# Reshaping a minibinder against 2-phospho-L-lactate guanylyltransferase

The target is 2-phospho-L-lactate guanylyltransferase from Planctomycetaceae, possibly a single domain of it: MSENGCIAVFVKTPELSPVKTRLAAGIGEAAAREFYIASVKAVEALVANAREEFGLTPFWAVAEEEALSHERWHAFESISQGTGQLGDRLHHVYEQLVDRFDFVLFIGADAPQLTLSLLKEADSVMDSHPFAISRTDDGGYSLFAGGKQLPANVWRSVPYSAETTAEEFCLRLRQFGEVAELETTFDVDDLQTLQRLADHSAEGLLPAQIEAIELARQFSHLQS

The starting binder has 64 residues: MRFSPETQAKIENIRERARFLSYVIEGYEEGDASDSPFGAISREDEAEFIAEQAARILRDVEAL

Predicted complex (target, then binder):
Amino acid sequence: MSENGCIAVFVKTPELSPVKTRLAAGIGEAAAREFYIASVKAVEALVANAREEFGLTPFWAVAEEEALSHERWHAFESISQGTGQLGDRLHHVYEQLVDRFDFVLFIGADAPQLTLSLLKEADSVMDSHPFAISRTDDGGYSLFAGGKQLPANVWRSVPYSAETTAEEFCLRLRQFGEVAELETTFDVDDLQTLQRLADHSAEGLLPAQIEAIELARQFSHLQS
Amino acid sequence: MRFSPETQAKIENIRERARFLSYVIEGYEEGDASDSPFGAISREDEAEFIAEQAARILRDVEAL
């Protein structure tokens, strides 16, 4: 149901929290911070376009309580990630939204190359599946969609290890319904994945997304 | 006598790496083991990353 879905973009505020520290080790903090900001703007543009095209209601899921009114997050309504470990924060955001909307999409700000067609596919499969996921090559995921209540333990019991995170999450989700598998993608977390983004096709992407790819091309030659 | 420009640059680089290590540790202390909220990086992997930054500092100090 496109008219009653929402999307929460998980973000950290670079003035308040460390961002892209593995990338910073490769290209320096200033470049990594600049890239993070460009990546956030790319995802903002994508999500704004999805709102216009098929009615997803956008939210920023902001890591820092004191940043809920920060000027960086003005484009959409801000909600707190709460406190605790990653599983606690995912549960907190999901529980705030899942009863207000037919489904909730989660993405981060780490994949500026995400496509509108991936968001459309996610929106479409939620007509027939209670859950959907887009996995990453490292064993995590870049997008999750959920259309029904989940107990807190589903989120908290996931092992956040490199190779099994998405698989273990799916195992827990399947106790509550089918999980649609969407197109795979990758997050930009270090020099290697920045170089992968630099080589990524810009075809069909929005101007802000193309700018993030152009920065990746520029910064992929900065080596310590 | 004061340090040469080359030695002074090495000292400044060590100072900056130490500041960066503190920055990385701050992220670890916040209970988020990853820059990406959906990433697959464990707390063990983040501890190894911290150790790698510390080892870089040690090598640079030993090379003074």
């Amino acid at each position: 149901m496109s008219e009653n879905g929402c999307i929460a973009v998980f973000v950290k505020t670079p003035e308040l929290s460390p961002v892209k520290t593995r990338l910073a080790a490769g290209i320096g903090e200033a470049a990594a911070r600049e890239f993070y900001i460009a990546s956030v703007k790319a995802v903002e543009a994508l999500v704004a376009n999805a709102r216009e095209e098929f009615g997803l209601t956008p939210f920023w899921a902001v890591a820092e309580e004191e940043a809920l009114s920060h000027e960086r997050w003005h484009a959409f309504e801000s909600i707190s990630q709460g406190t605790g470990q990653l599983g606690d924060r995912l549960h907190h955001v999901y529980e705030q939204l899942v009863d207000r909307f037919d489904f909730v999409l989660f993405i981060g700000a780490d994949a500026p190359q995400l496509t509108l067609s991936l968001l459309k596919e996610a929106d479409s499969v939620m007509d027939s599946h209670p859950f959907a996921i887009s996995r990453t090559d490292d064993g995590g995921y870049s997008l999750f969609a959920g259309g029904k209540q989940l107990p807190a333990n589903v989120w908290r019991s996931v092992p956040y290890s490199a190779e099994t995170t998405a698989e273990e999450f799916c195992l827990r989700l399947r106790q509550f319904g089918e999980v649609a598998e969407l197109e795979t993608t990758f997050d930009v977390d270090d020099l290697q994945t920045l170089q992968r983004l630099a080589d990524h096709s810009a075809e069909g992407l929005l101007p802000a997304q193309i700018e993030a790819i152009e920065l990746a091309r520029q910064f992929s030659h900065l080596q310590s | 006598m004061r340090f040469s420009p080359e030695t002074q640059a090495k000292i400044e680089n060590i100072r900056e790496r130490a500041r960066f290590l503190s920055y990385v540790i701050e992220g670890y202390e916040e209970g988020d083991a990853s820059d990406s909220p959906f990433g697959a990086i464990s707390r063990e992997d983040e501890a190894e990353f911290i150790a790698e930054q510390a080892a870089r500092i040690l090598r640079d100090v030993e090379a003074l």

The binder's first helix lies along the target's Pro18 to Glu29 stretch, and its second helix meets target Arg22. The loop between them reaches into a pocket lined by target Phe10, Leu90, Phe106, Ile107 and Tyr141.

All structures and outcomes here are computed predictions, not laboratory measurements. Each candidate is made from, and compared with, the best design so far, called the reference.

## The helix faces

The first candidate swaps Phe20 to Gly, Val24 to Leu and Asp45 to Lys. Phe20 rests on target Ala24, Ala25 and Glu29, Val24 grazes target Thr21, and the Asp45 backbone hydrogen-bonds to target Arg22. With these swaps, the binder is predicted to bind better, and it becomes the reference.

Leu24 now lies against target Thr21 and Arg22, Lys45 forms a salt bridge with target Glu163, and Gly20 makes little contact. Longer reach, a complementary charge or reduced crowding could each contribute.

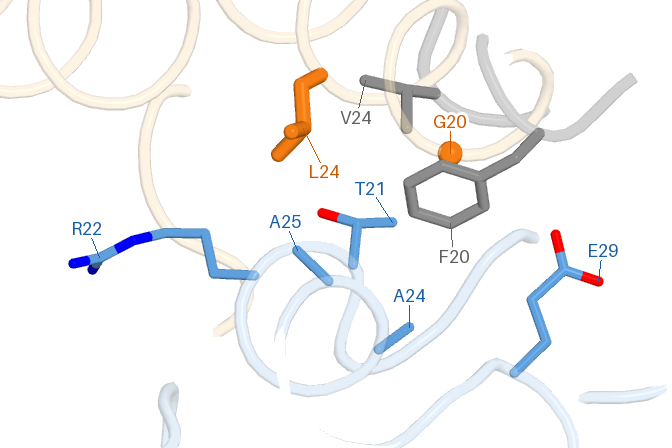
Phe20 to Gly and Val24 to Leu, with old side chains gray, new ones orange, and target Thr21, Arg22, Ala24, Ala25 and Glu29 blue. Dashes in these pictures mark polar contacts in a single prediction; the text goes by what most predictions agree on, which may be fewer bonds.

## The connecting loop and its flanks

The next candidate swaps Leu24 to Val, Ala40 to Gly and Ile41 to Val. Leu24 touches target Thr21 and Arg22, and Ile41 also meets that arginine. Ala40 sits on target Asp138 and Gly139, with backbone hydrogen bonds to target Ala162 and Glu163. According to the model, the swaps decrease binding. No reliable pose emerges, though trimming these side chains plausibly costs packing.

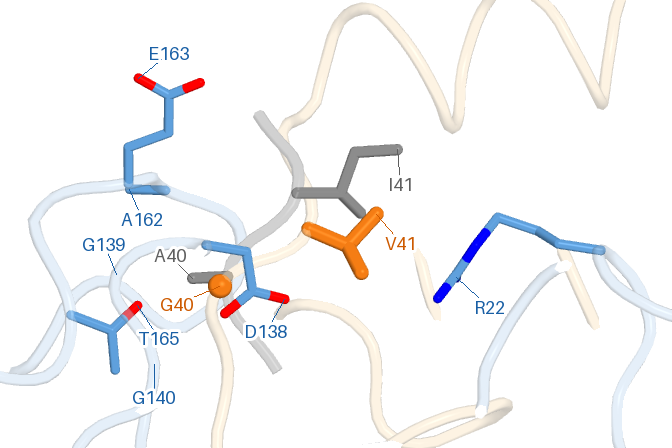
Ala40 to Gly and Ile41 to Val, near target Arg22, Asp138, Gly139 and Ala162.

Another candidate combines Arg19 to Lys, Ala40 to Gly and Phe49 to His. Arg19 forms a salt bridge with target Glu29, Ala40 sits as before, and Phe49 leans on target Arg22 and Ala25. This binder is expected to bind less tightly, and its placement is uncertain. Gly40, shared with the previous candidate, may loosen the loop, but neither candidate isolates it.

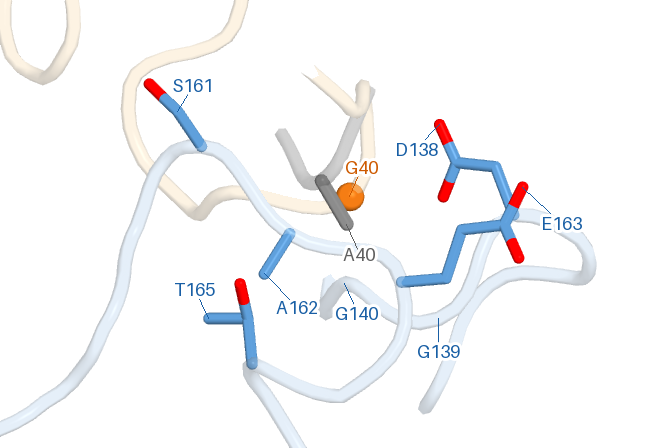
Ala40 to Gly, near target Asp138, Gly139, Ala162 and Glu163.

Asp32 to Leu changes a loop residue that only brushes target Lys12 and Ser161. Given this swap, the model expects diminished binding and cannot settle on a pose. Such faint original contacts do not explain the loss.

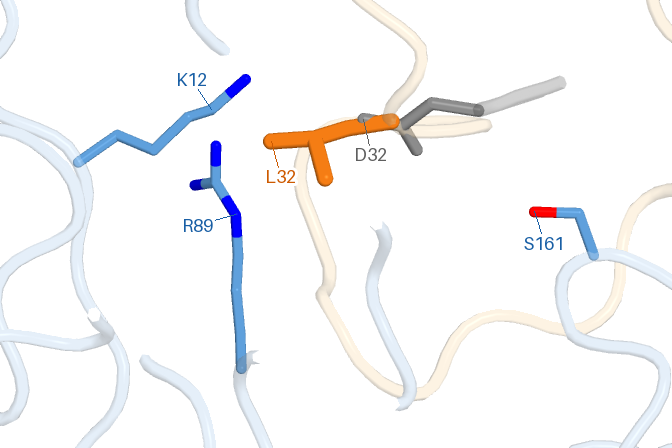
Asp32 to Leu, with target Lys12, Arg89 and Ser161.

Next come Tyr23 to Phe, Glu30 to Pro and Phe49 to Trp. Tyr23 lies on target Pro18 and Thr21, Glu30 skims target Gln85, and Phe49 meets target Arg22 and Ala25. So edited, the binder is predicted to bind far less strongly, with no dependable pose. Proline may distort the first helix, or tryptophan may be too bulky.

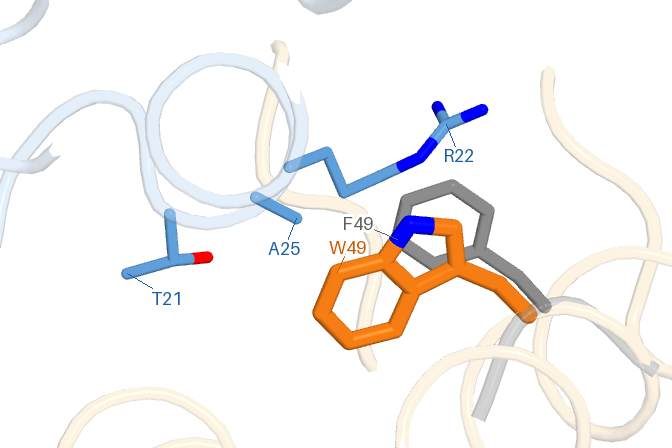
Phe49 to Trp, overlaid on the reference pose beside target Thr21, Arg22 and Ala25.

Asp35 to Arg and Ser36 to Tyr alter loop neighbours. Asp35 hydrogen-bonds to the target's Thr21 side chain and the backbone of its Thr21 and Arg22. Ser36 touches target Asp187 and hydrogen-bonds to target Asp189. If both swaps are made, predicted binding is far worse, and the pose is unresolved. A carboxylate suits the exposed backbone NH groups at the start of a helix, a role arginine probably cannot fill, and tyrosine may add crowding.

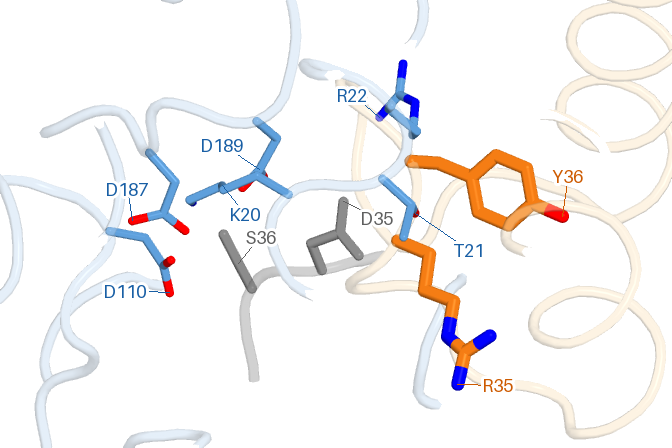
Asp35 to Arg and Ser36 to Tyr, overlaid on the reference pose near target Thr21, Arg22, Asp187 and Asp189.

The following candidate swaps Glu30 to Asp, Asp35 to Glu and Gln53 to Arg. On the target, the old residues respectively skim Gln85, hold Thr21 and Arg22, and touch Ala25. The model indicates a large decrease in binding and offers no trustworthy placement. Glutamate keeps the charge at position 35, so length may matter there, although the other swaps could be responsible.

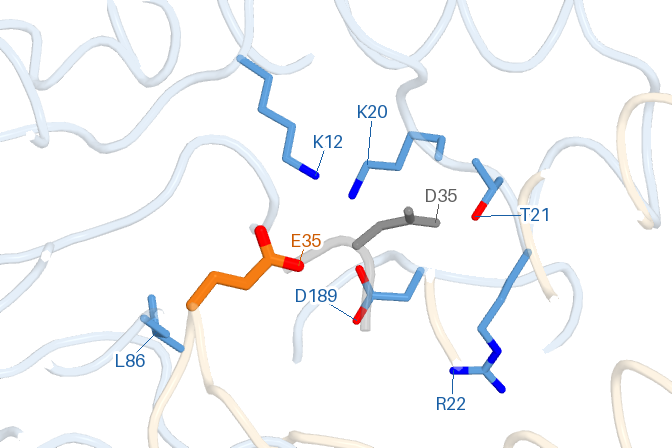
Asp35 to Glu, overlaid on the reference pose near target Lys20, Thr21 and Arg22.

## Around target Glu29 and Glu163

Arg19 to Glu reverses the charge of the residue paired with target Glu29. Following this swap, the binder is expected to bind less tightly. The salt bridge disappears and binder Glu16 also loses contact with target Glu29, although binder Tyr23 gains contacts. Replacing attraction with repulsion is the likely cause.

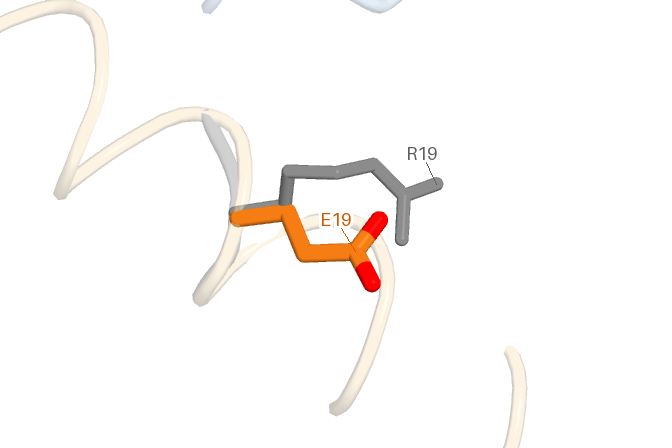
Arg19 to Glu, with the reference binder overlaid on the new pose and no target residue near enough to draw.

Asp32 to Val and Ser42 to Ala change residues that lightly touch the target, the former at Lys12 and Ser161, the latter from Ser161 to Glu163. The model expects essentially unaltered binding, so the reference stays. The Val32 backbone hydrogen-bonds to target Ser161, and Ala42 rests on target Glu163. Position 32 thus seems not to require a charge, despite the leucine result.

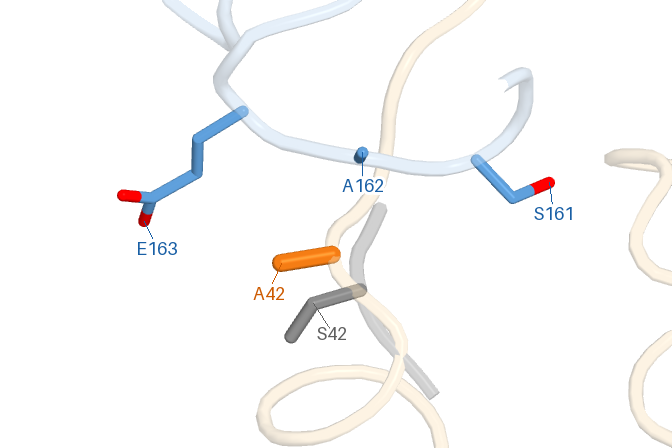
Ser42 to Ala, with target Ser161, Ala162 and Glu163.

Arg17 to Lys and Tyr23 to Asn both fall in the first helix. Arg17 hydrogen-bonds to the backbone of target Ala25, while Tyr23 lies on target Pro18 and Thr21. The edited binder is predicted to bind more strongly and becomes the reference.

Lys17 runs along target Ala25, Gly26 and Ile27 and hydrogen-bonds to target Gln223. Asn23 keeps the tyrosine's contacts and adds a hydrogen bond to target Glu29. Binder Asn13 and Glu16 also find new backbone partners, so the pair may seat the helix better.

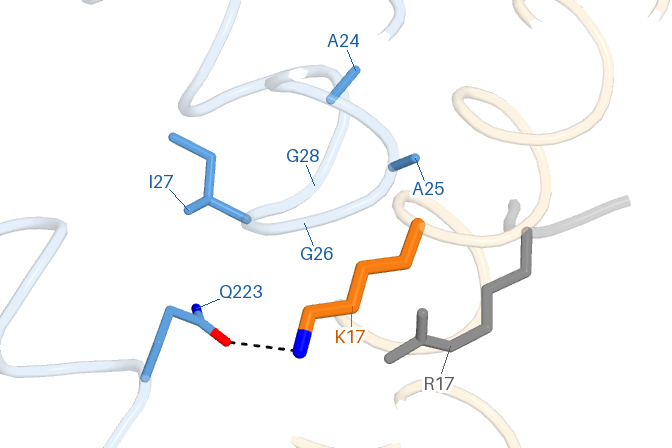
Arg17 to Lys, with target Ala25, Gly26, Ile27 and Gln223.

## The pocket and the first helix

The next swaps are Glu16 to Gln, Phe38 to Asp and Arg56 to Met. Glu16 lies along target Gly28 to Ala30, hydrogen-bonding to the backbone there. Phe38 fills the pocket, and Arg56 grazes target Leu191. With these swaps, modelled binding is far worse and no pose is convincing. A charge in the hydrophobic pocket is the likeliest cause, though it is not isolated here.

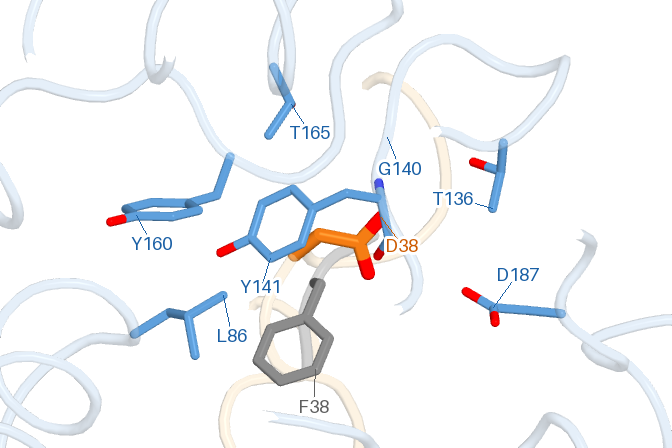
Phe38 to Asp, with target Leu86, Tyr141, Tyr160 and Asp187.

Glu16 to Lys comes with Leu21 to Phe. Glu16 holds the same Gly28 to Ala30 stretch, and Leu21 just reaches target Ala25. According to the model, the pair greatly decreases binding and leaves the placement uncertain. Lysine may fit poorly at the start of that target helix, or phenylalanine may crowd the interface.

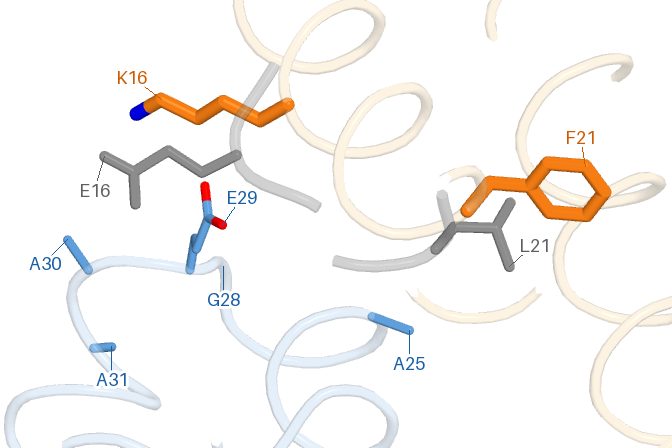
Glu16 to Lys and Leu21 to Phe, with target Ala25, Gly28, Glu29 and Ala30.

Gly27 to Tyr adds a side chain at a first-helix position with no consistent target contact. Following this swap, the binder is predicted to bind more tightly, and it becomes the reference. Tyr27 lies against target Pro18 and Thr21 and hydrogen-bonds to the target's Lys12 and Pro18 backbone. It appears to fill vacant space, where a ring with a polar tip can serve both kinds of partner.

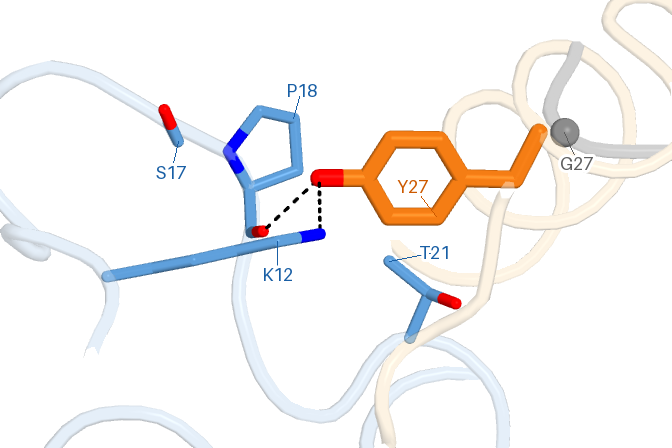
Gly27 to Tyr, with target Lys12, Ser17, Pro18 and Thr21.

## The loop and the second helix

Ile41 to Val is paired with Leu58 to Arg. In this reference, Ile41 only skims target Arg22, Asp138, Ser161 and Ala162, and Leu58 has no lasting target contact. The model expects about the same binding, and the reference stays. Val41 remains peripheral and Arg58 finds no partner, which probably explains the tolerance.

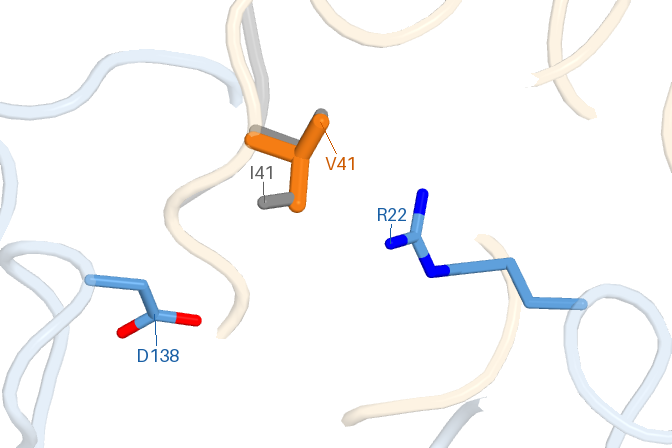
Ile41 to Val, with target Arg22 and Asp138.

Phe38 to Ser changes only the residue nestled among target Phe10, Leu90, Phe106, Ile107, Tyr141 and Ser142. This binder is predicted to bind far less strongly, with no reliable pose. A small polar side chain presumably leaves the pocket empty, which points to Phe38 as an anchor.

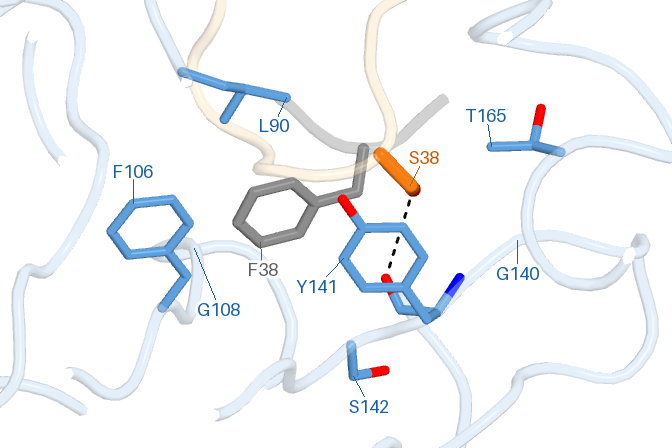
Phe38 to Ser, with target Leu90, Phe106, Tyr141 and Ser142.

Another candidate swaps Arg15 to Leu, Pro37 to Tyr and Arg56 to Asn. Arg15 has no stable target contact, Pro37 rests on target Phe10, and Arg56 grazes target Leu191. With these swaps, the binder is expected to bind about equally well, so they are not kept.

Tyr37 touches target Phe10, Val11, Lys12 and Leu86 and hydrogen-bonds to target Gln81, while Leu15 and Asn56 stay off the target. The contacts do not explain why this broader footprint brings no gain.

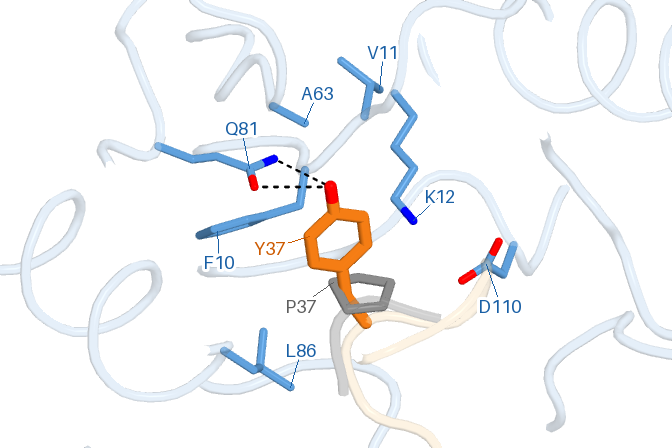
Pro37 to Tyr, with target Phe10, Val11, Lys12, Gln81 and Leu86.

## The whole interface

The best design carries Arg17 to Lys, Phe20 to Gly, Tyr23 to Asn, Val24 to Leu, Gly27 to Tyr and Asp45 to Lys. It is predicted to bind far better than the start, with a confidently modelled interface.

Its sequence is: MRFSPETQAKIENIREKARGLSNLIEYYEEGDASDSPFGAISREKEAEFIAEQAARILRDVEAL

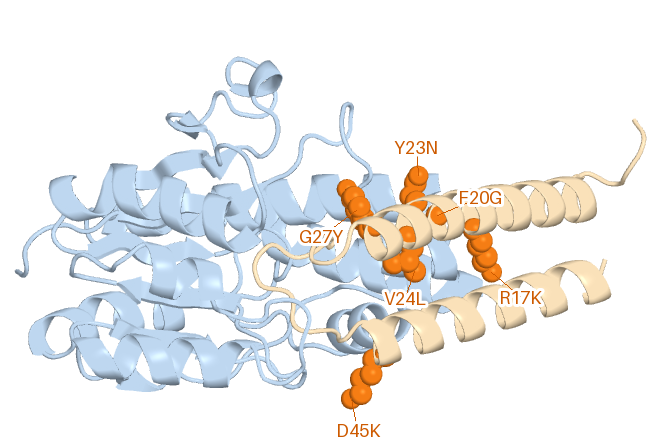
The final complex, with the target pale blue, the binder pale orange and side chains that differ from the start as orange spheres.

Single swaps give the clearest guidance. The predictions favor a large hydrophobic residue, phenylalanine, at binder position 38, a positive arginine at 19 facing target Glu29, and tyrosine at 27 beside target Lys12 and Pro18.

Combined swaps suggest, less firmly, keeping binder Asp35 and Glu16 as acidic partners for the target backbone, and Ala40, Leu24 and Phe49 for nonpolar packing. They also support Lys17 with Asn23 for hydrogen bonding, and the set of Gly20, Leu24 and Lys45, whose positive charge faces target Glu163.

The predictions argue against a small polar residue in the pocket, a negative charge at 19 and leucine at 32. More tentatively, they disfavor glycine at 40, longer side chains at 35 and proline at 30.